# Side-chain swaps in a minibinder against a DUF4440 domain-containing protein

The starting design was a helical minibinder of 87 residues, set against a DUF4440 domain-containing protein from Hyphomicrobiales mainly through its fifth helix and C-terminus.

Target sequence: MTSKTDFWDLEKHFWTDGPGFYRDNMSRNAIMVFPAPVGLLSGQEIIDGIDDAPGWDDIEFEDRRKLEHGKFTVLSYRAGGRRTDGDSYSALCSTSYYKEGGRWKLFSHQQAVA

Starting binder sequence: PSLFRRIAEVLMRLDRRIKRRLMRYVRRIMKARDEEEKRRLLRELLEYLKENADSEEMREAVEILDRDEDLFERVVEFFGGLHKYFR

Folding the sequences together gives this model.
Amino acid sequence: MTSKTDFWDLEKHFWTDGPGFYRDNMSRNAIMVFPAPVGLLSGQEIIDGIDDAPGWDDIEFEDRRKLEHGKFTVLSYRAGGRRTDGDSYSALCSTSYYKEGGRWKLFSHQQAVA
Amino acid sequence: PSLFRRIAEVLMRLDRRIKRRLMRYVRRIMKARDEEEKRRLLRELLEYLKENADSEEMREAVEILDRDEDLFERVVEFFGGLHKYFR
Repeated sequence: MTSKTDFWDLEKHFWTDGPGFYRDNMSRNAIMVFPAPVGLLSGQEIIDGIDDAPGWDDIEFEDRRKLEHGKFTVLSYRAGGRRTDGDSYSALCSTSYYKEGGRWKLFSHQQAVA
Repeated sequence: PSLFRRIAEVLMRLDRRIKRRLMRYVRRIMKARDEEEKRRLLRELLEYLKENADSEEMREAVEILDRDEDLFERVVEFFGGLHKYFR
């Protein structure tokens, strides 16, 4: 019996799953920060942006850290992966989750290209 | 919001069929082997957008992109970033 949320599994789904997962598991007012020129995205802009993304075939998290404080859980990690179309990528990331109505929702996410 | 951001947002809301083709061009531009191929693909993308501009908002955006190549490149880089960082 699993009684606690596996935040690393949840985070991986945000990298590998489609917009349906975002609609179900992201706060409506979530914010994200990406390197220029993408910059700041929030809410529906995030959903619109991932609609035709190729997805990640192979994504791994290194140097993982988790901080829990009340209704917030914050992850930091190095992401390393390959897009479905073959491009590789590495970034330092943070993600915050906020517990809304008994469910953990992605609240913010930031990437710094490494 | 800046002109660049307004145009990017217009394109983000395009019909799924058109946006899928836009993203295919963006992927090719990101993988262009040299500047000549990149510019050729940019021109092809612009012509595709012109042929499929069926709203006043879209026609205005395409007109601006047609006359400002630097802005057009920045818009393409925005979509390349979405492709690179998302999902």

Binder Phe78, Leu82, Tyr85 and Phe86 lay along a largely nonpolar target surface that included Phe34, Pro37, Val38, Leu41 and Ile50. From the first two helices, binder Arg5, Met12 and Lys19 reached the target helix bearing Glu45 and Asp48. All structures and effects on binding described here were computed, and none was tested experimentally.

## Met12 to Phe, Lys31 to Ser, Phe78 to Asn and Lys84 to Met

The first mutant changed four binder residues. Met12 had rested on target Glu45 and Asp48, Phe78 on Pro37 and Val38, and Lys84 on Tyr89, while Lys31 grazed Asp85 and Asp87. It ranked lower than the starting design and could not be placed reliably. Losing the ring at position 78 was a plausible cause, although no swap was isolated.

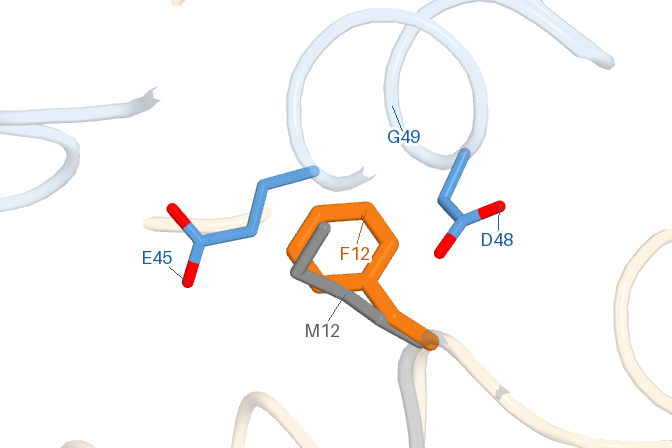
Binder Met12 (old side chain, gray) to Phe (new, orange), overlaid on the earlier pose beside target Glu45, Asp48 and Gly49 (blue). Here and below, any dashes link polar atoms that lie close in one sampled model; some don't hold up in repeat predictions, and the text doesn't count them.

## Met12 to Pro

Binder Met12, lying against target Glu45 and Asp48, was next swapped alone for proline. The calculation strongly disfavored this mutant, and its binding mode was uncertain. Proline lacks a backbone amide hydrogen and probably distorted the first helix.

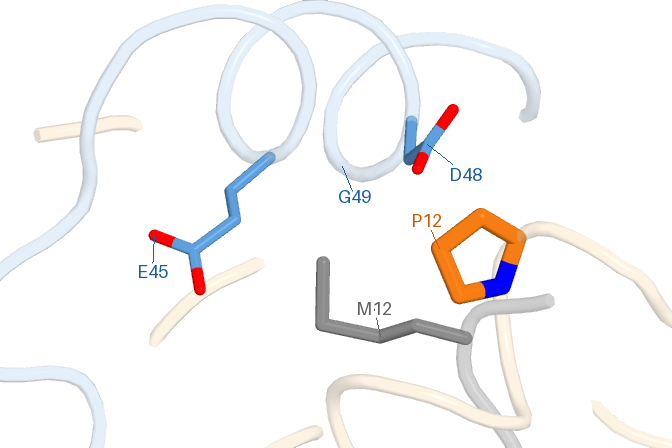
Met12 to Pro, overlaid on the earlier pose near target Glu45, Asp48 and Gly49.

## Arg87 to Tyr

Tyrosine replaced the binder's terminal Arg87, which had hydrogen-bonded to the backbone of target Asp17 and touched Gly18 and Gly55. The swap was predicted to be neutral and was not kept. The tyrosine settled among target Phe14, Trp15 and Tyr22 and hydrogen-bonded to Glu11, Thr95 and His109. Binder Leu82 and Tyr85 lost contacts, however, which may have cancelled the gain.

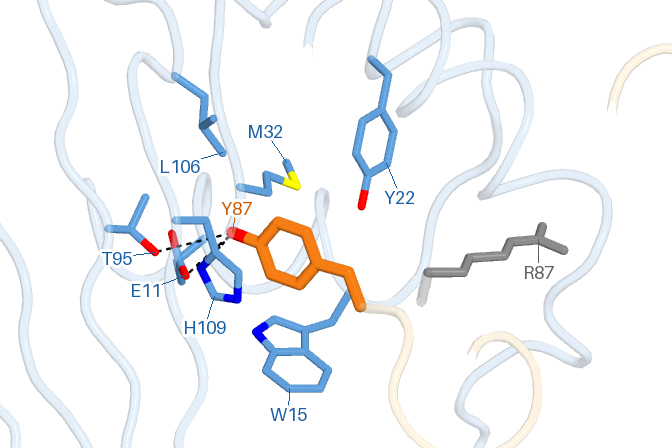
Arg87 to Tyr among target Glu11, Trp15, Tyr22, Thr95 and His109.

## Arg5 to Leu, Phe78 to Tyr, Gly81 to Leu and Phe86 to Arg

Binder Arg5 had bonded to target Glu45 and the Leu40 backbone, Phe78 and Gly81 lay by Val38, and Phe86 filled a pocket lined by Met32, Phe34, Leu41, Ile46 and Ile50. The mutant ranked about level with the running best, which stayed. Leu5 made no lasting contact, and Arg86 retained only target Ile50. Tyr78 preserved the ring's packing and Leu81 reached target Pro37, so gains may have balanced losses.

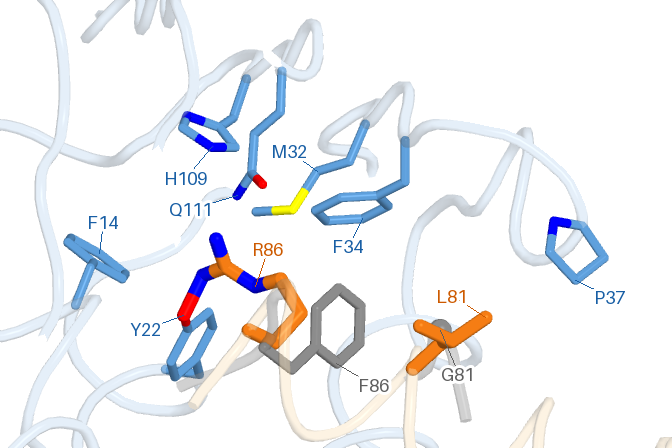
Phe86 to Arg and Gly81 to Leu, with target Tyr22, Met32, Phe34 and Pro37.

## Lys31 to Arg

Binder Lys31, at the fringe of target Asp85 and Asp87, became arginine. The ranking scarcely moved, and the swap was dropped. Arg31 formed a salt bridge with target Asp87, but such a peripheral ion pair probably competed with water and added little.

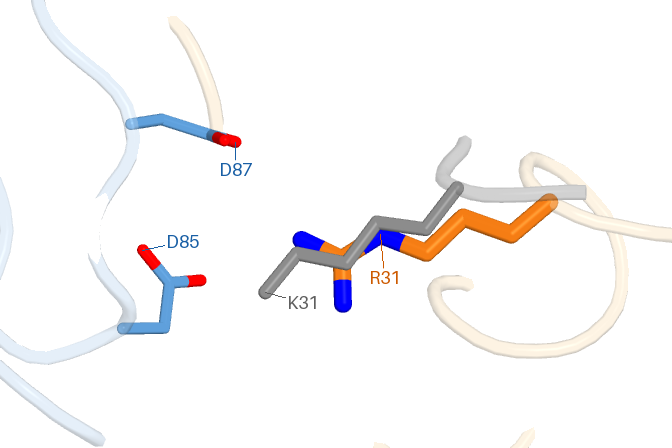
Lys31 to Arg beside target Asp85 and Asp87.

## Leu82 to Gln

Glutamine took the place of binder Leu82, which had sat on target Val38 and Gly49. This mutant ranked far lower, with no dependable placement. A polar amide was likely a poor substitute for leucine against this nonpolar patch.

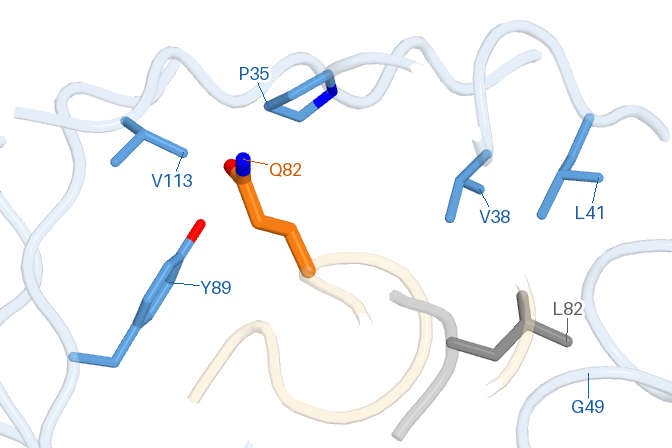
Leu82 to Gln, overlaid on the earlier pose near target Val38, Leu41 and Gly49.

## Phe78 to Thr

Binder Phe78, whose ring covered target Pro37 and Val38, was swapped for threonine. The result was inferior by the score, and its contacts could not be assigned. Small and branched, threonine probably covered less of the patch and suited the helix less well.

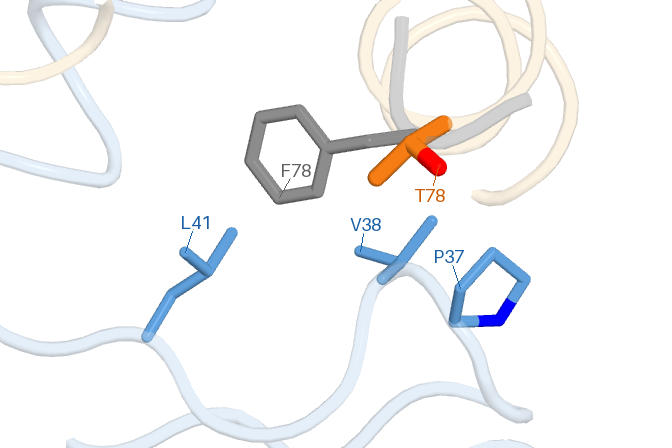
Phe78 to Thr facing target Pro37, Val38 and Leu41.

## Arg16 to His, Glu77 to Arg, Phe78 to His and Lys84 to Arg

Binder Arg16 and Glu77 had only brushed target Asp52 and Pro37, respectively, whereas Phe78 leaned on Pro37 and Val38, and Lys84 on Tyr89. Together the swaps were predicted to be strongly deleterious. No trustworthy complex emerged. Histidine may have been too polar for position 78, though any of the others could have contributed.

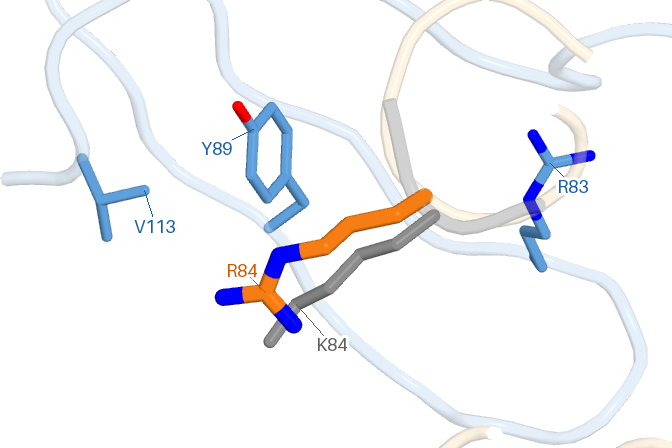
Lys84 to Arg with target Arg83, Tyr89 and Val113.

## Leu82 to Lys

Binder Leu82, the partner of target Val38 and Gly49, was now changed to lysine. The mutant ranked far worse than the running best and lacked a well-defined orientation. As with glutamine, the likely cost was pressing a water-loving group against a nonpolar surface.

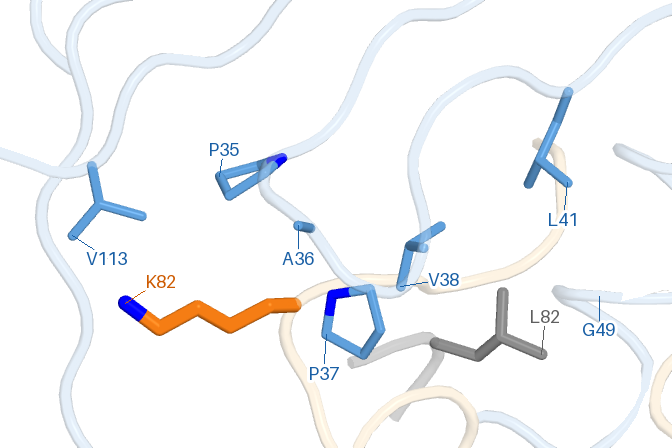
Leu82 to Lys, overlaid on the earlier pose near target Pro37, Val38, Leu41 and Gly49.

## Lys19 to Gly

Glycine replaced binder Lys19, a hydrogen-bond donor to the backbone of target Asp48. The calculation disfavored the swap and left the docking uncertain. Removing the side chain eliminated that donor, and flexible glycine may also have loosened the second helix.

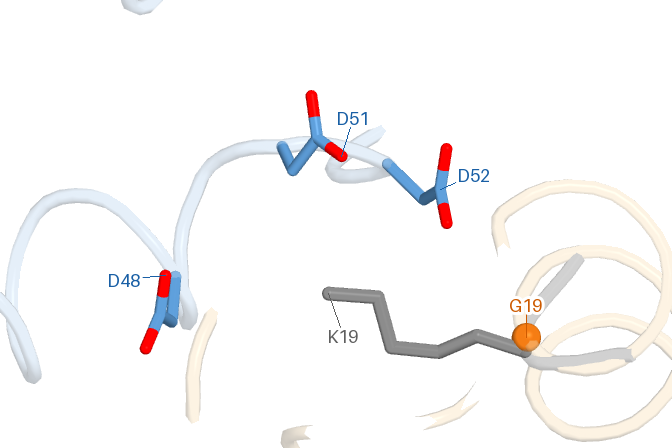
Lys19 to Gly, overlaid on the earlier pose near target Asp48, Asp51 and Asp52.

## Glu77 to Tyr, Phe78 to Glu, Phe86 to Tyr and Arg87 to Lys

Binder Glu77 and Phe78 had faced target Pro37, Phe86 occupied the pocket by Phe34, and Arg87 reached Asp17. This combination was far inferior by the score and yielded no reliable interface. A charge at position 78 or a hydroxyl in the pocket could have been costly, but the effects were inseparable.

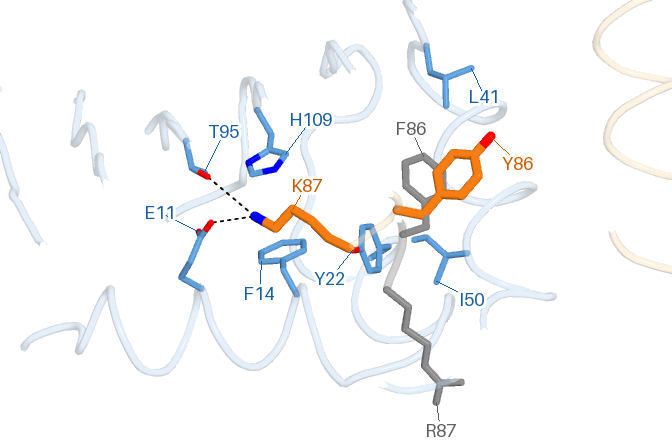
Arg87 to Lys and Phe86 to Tyr among target Glu11, Phe14, Tyr22, Leu41 and Ile50.

## Arg87 to Asn

Binder Arg87, in contact with target Asp17, Gly18 and Gly55, was shortened to asparagine. The mutant ranked higher and became the running best. Asn87 itself only skimmed the target, but binder Phe4 now met target Pro37, Arg20 met Asp52, and His83 hydrogen-bonded to target Arg83. A smaller terminal residue may have let the rest of the binder seat better.

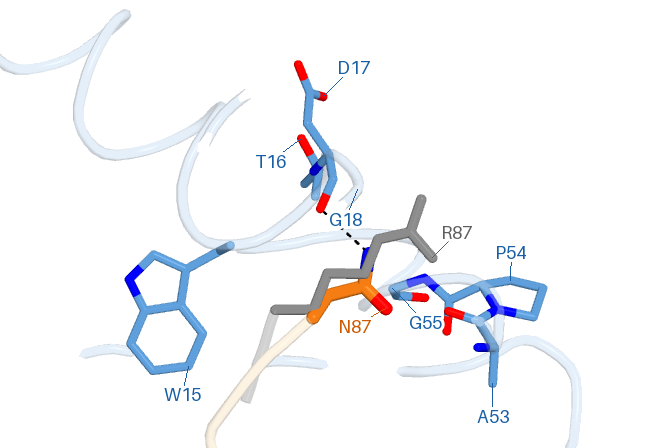
Arg87 to Asn near target Asp17, Gly18, Pro54 and Gly55.

## Lys19 to Leu, Lys31 to Asn, Leu82 to Arg and Phe86 to Leu

In the new running best, binder Lys19 bonded to target Asp48, Lys31 paired with Asp85, Leu82 covered Val38 and Gly49, and Phe86 filled the pocket. Swapping all four gave a mutant that ranked far lower and had no credible placement. Arg82 was a natural suspect, given the earlier polar swaps there.

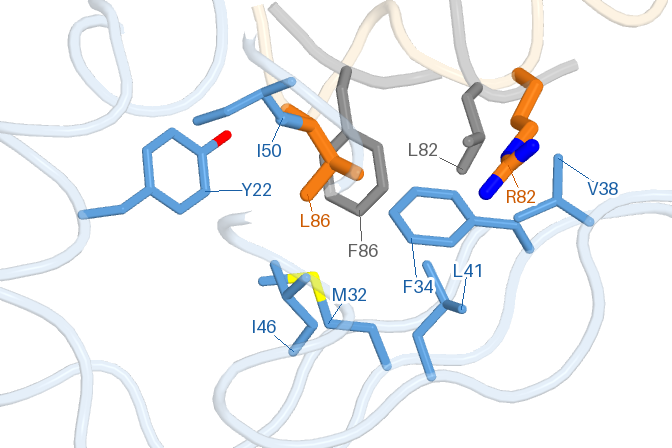
Phe86 to Leu and Leu82 to Arg, with target Phe34, Val38, Leu41 and Ile50.

## Glu77 to Phe

Binder Glu77, by now resting on target Pro37, became phenylalanine. The swap was predicted to be highly deleterious, and the complex was poorly defined. Aromatic rings often stack well on proline, so the known contacts did not explain this result.

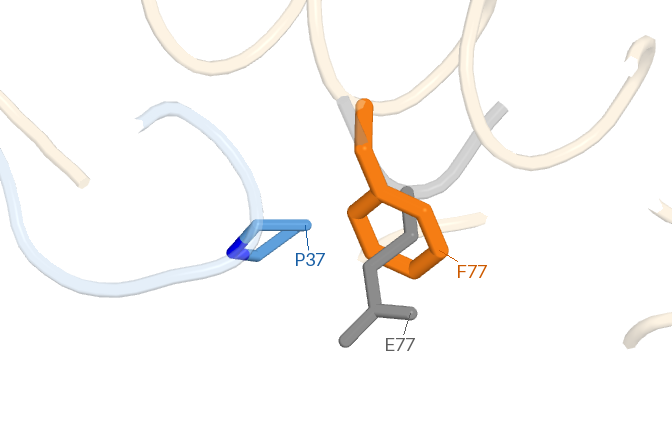
Glu77 to Phe beside target Pro37.

## Tyr85 to Arg

Arginine replaced binder Tyr85, which had nestled among target Phe34, Pro35, Val38 and Tyr89 while its backbone bonded to Gln111. This mutant ranked worse. Arg85 kept target Phe34, Pro35 and Tyr89 but lost Val38 and Gln111, and binder Phe4, Lys31 and Glu77 also lost contacts. A flexible, charged chain probably filled the site less well than the ring.

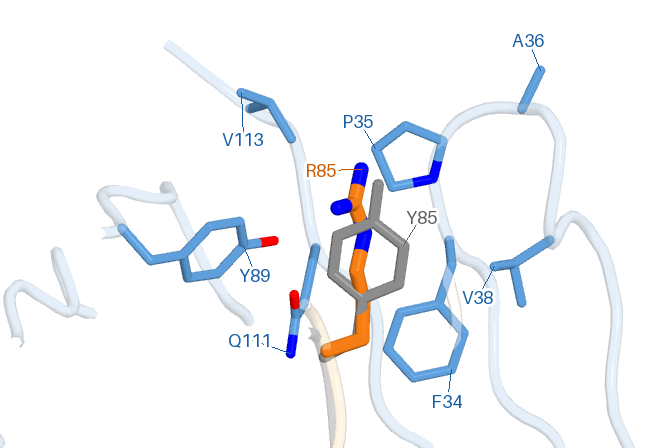
Tyr85 to Arg among target Phe34, Pro35, Val38, Tyr89 and Gln111.

## Phe86 to Leu

Binder Phe86, then touching target Tyr22, Met32, Phe34, Leu41 and Ile46, was swapped for leucine alone. The calculation favored this mutant, making it the running best, with Asn87 retained. Leu86 exchanged target Met32 and Leu41 for Gly49 and Ile50, and binder His83 and Lys84 gave up hydrogen bonds. The aliphatic side chain may have fitted the pocket more easily. Its earlier poor showing in combination therefore probably arose from the accompanying swaps.

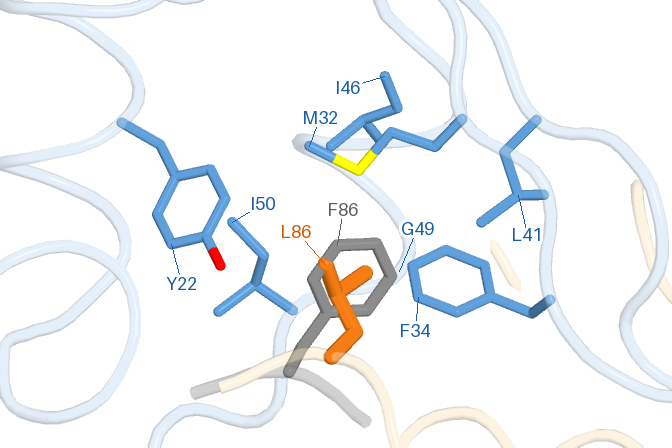
Phe86 to Leu among target Tyr22, Phe34, Ile46, Gly49 and Ile50.

## Glu9 to Gln, Met12 to Leu, Leu42 to Arg and Leu86 to Met

Binder Glu9 had sat near the like charge of target Glu45, which Met12 also touched. Binder Leu42 had no stable target contact, and Leu86 occupied the pocket. The mutant was superior by the score, and all four swaps were carried forward.

Gln9 hydrogen-bonded to target Glu45, Leu12 rested on Asp48, and Met86 met Phe34, Leu41 and Ile50. Binder Arg16, Lys84 and Asn87 gained hydrogen bonds, while Met23 and Arg27 parted from target Asp51 and Phe78 from Pro37. Relief of charge repulsion at position 9 was a plausible contribution, but no swap could be credited alone.

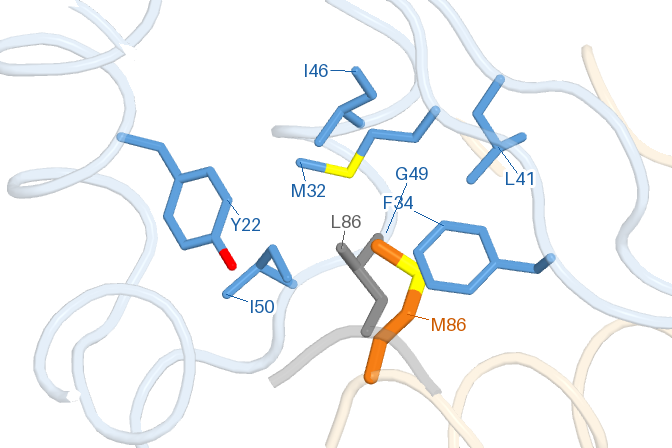
Leu86 to Met among target Phe34, Leu41, Ile46 and Ile50.

## Leu12 to Asn, Glu77 to Met, Tyr85 to Met and Asn87 to Asp

Binder Leu12 had touched target Asp48, Glu77 grazed Pro37, Tyr85 lay among Phe34, Pro35 and Tyr89, and Asn87 bonded to the backbones of Gly49 and Asp51. The mutant ranked far worse, with no settled binding mode. Loss of the tyrosine ring may have contributed, as may placing aspartate, which cannot donate asparagine's side-chain hydrogen bonds, beside acidic target Asp51.

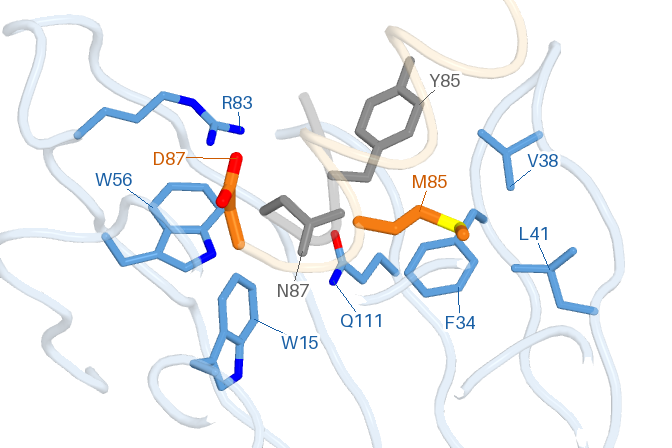
Tyr85 to Met and Asn87 to Asp, overlaid on the earlier pose near target Phe34, Val38, Trp56, Arg83 and Gln111.

## The final design and what the predictions favored

The overall best design carried Glu9 to Gln, Met12 to Leu, Leu42 to Arg, Phe86 to Met and Arg87 to Asn. It ranked far higher than the start, and its interface was predicted with confidence.

Final binder sequence: PSLFRRIAQVLLRLDRRIKRRLMRYVRRIMKARDEEEKRRLRRELLEYLKENADSEEMREAVEILDRDEDLFERVVEFFGGLHKYMN

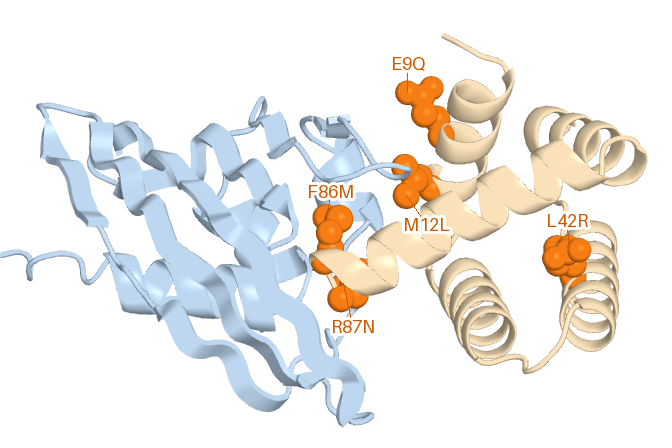
The final complex, with the target pale blue, the binder pale orange and the side chains that differ from the start as orange spheres.

The predictions favored a nonpolar face on the binder's fifth helix. This meant phenylalanine or possibly tyrosine at position 78 and leucine at 82, both over target Val38, and tyrosine at 85 against target Phe34, Pro35 and Tyr89. At position 86, leucine was preferred to phenylalanine, and methionine served within the best combination. At 87, compact asparagine was favored over arginine, whereas tyrosine's extensive contacts brought no advantage.

Around this core, the favored design met the target's acidic rim with neutral donors and positive charges. Binder Arg5 and Gln9 engaged target Glu45, Lys19 the Asp48 backbone, Arg16 and Arg20 Asp52, and Lys31 Asp85. The single swaps argued against polar or charged residues at binder position 82, threonine at 78, arginine at 85, phenylalanine at 77, and helix-weakening proline at 12 or glycine at 19.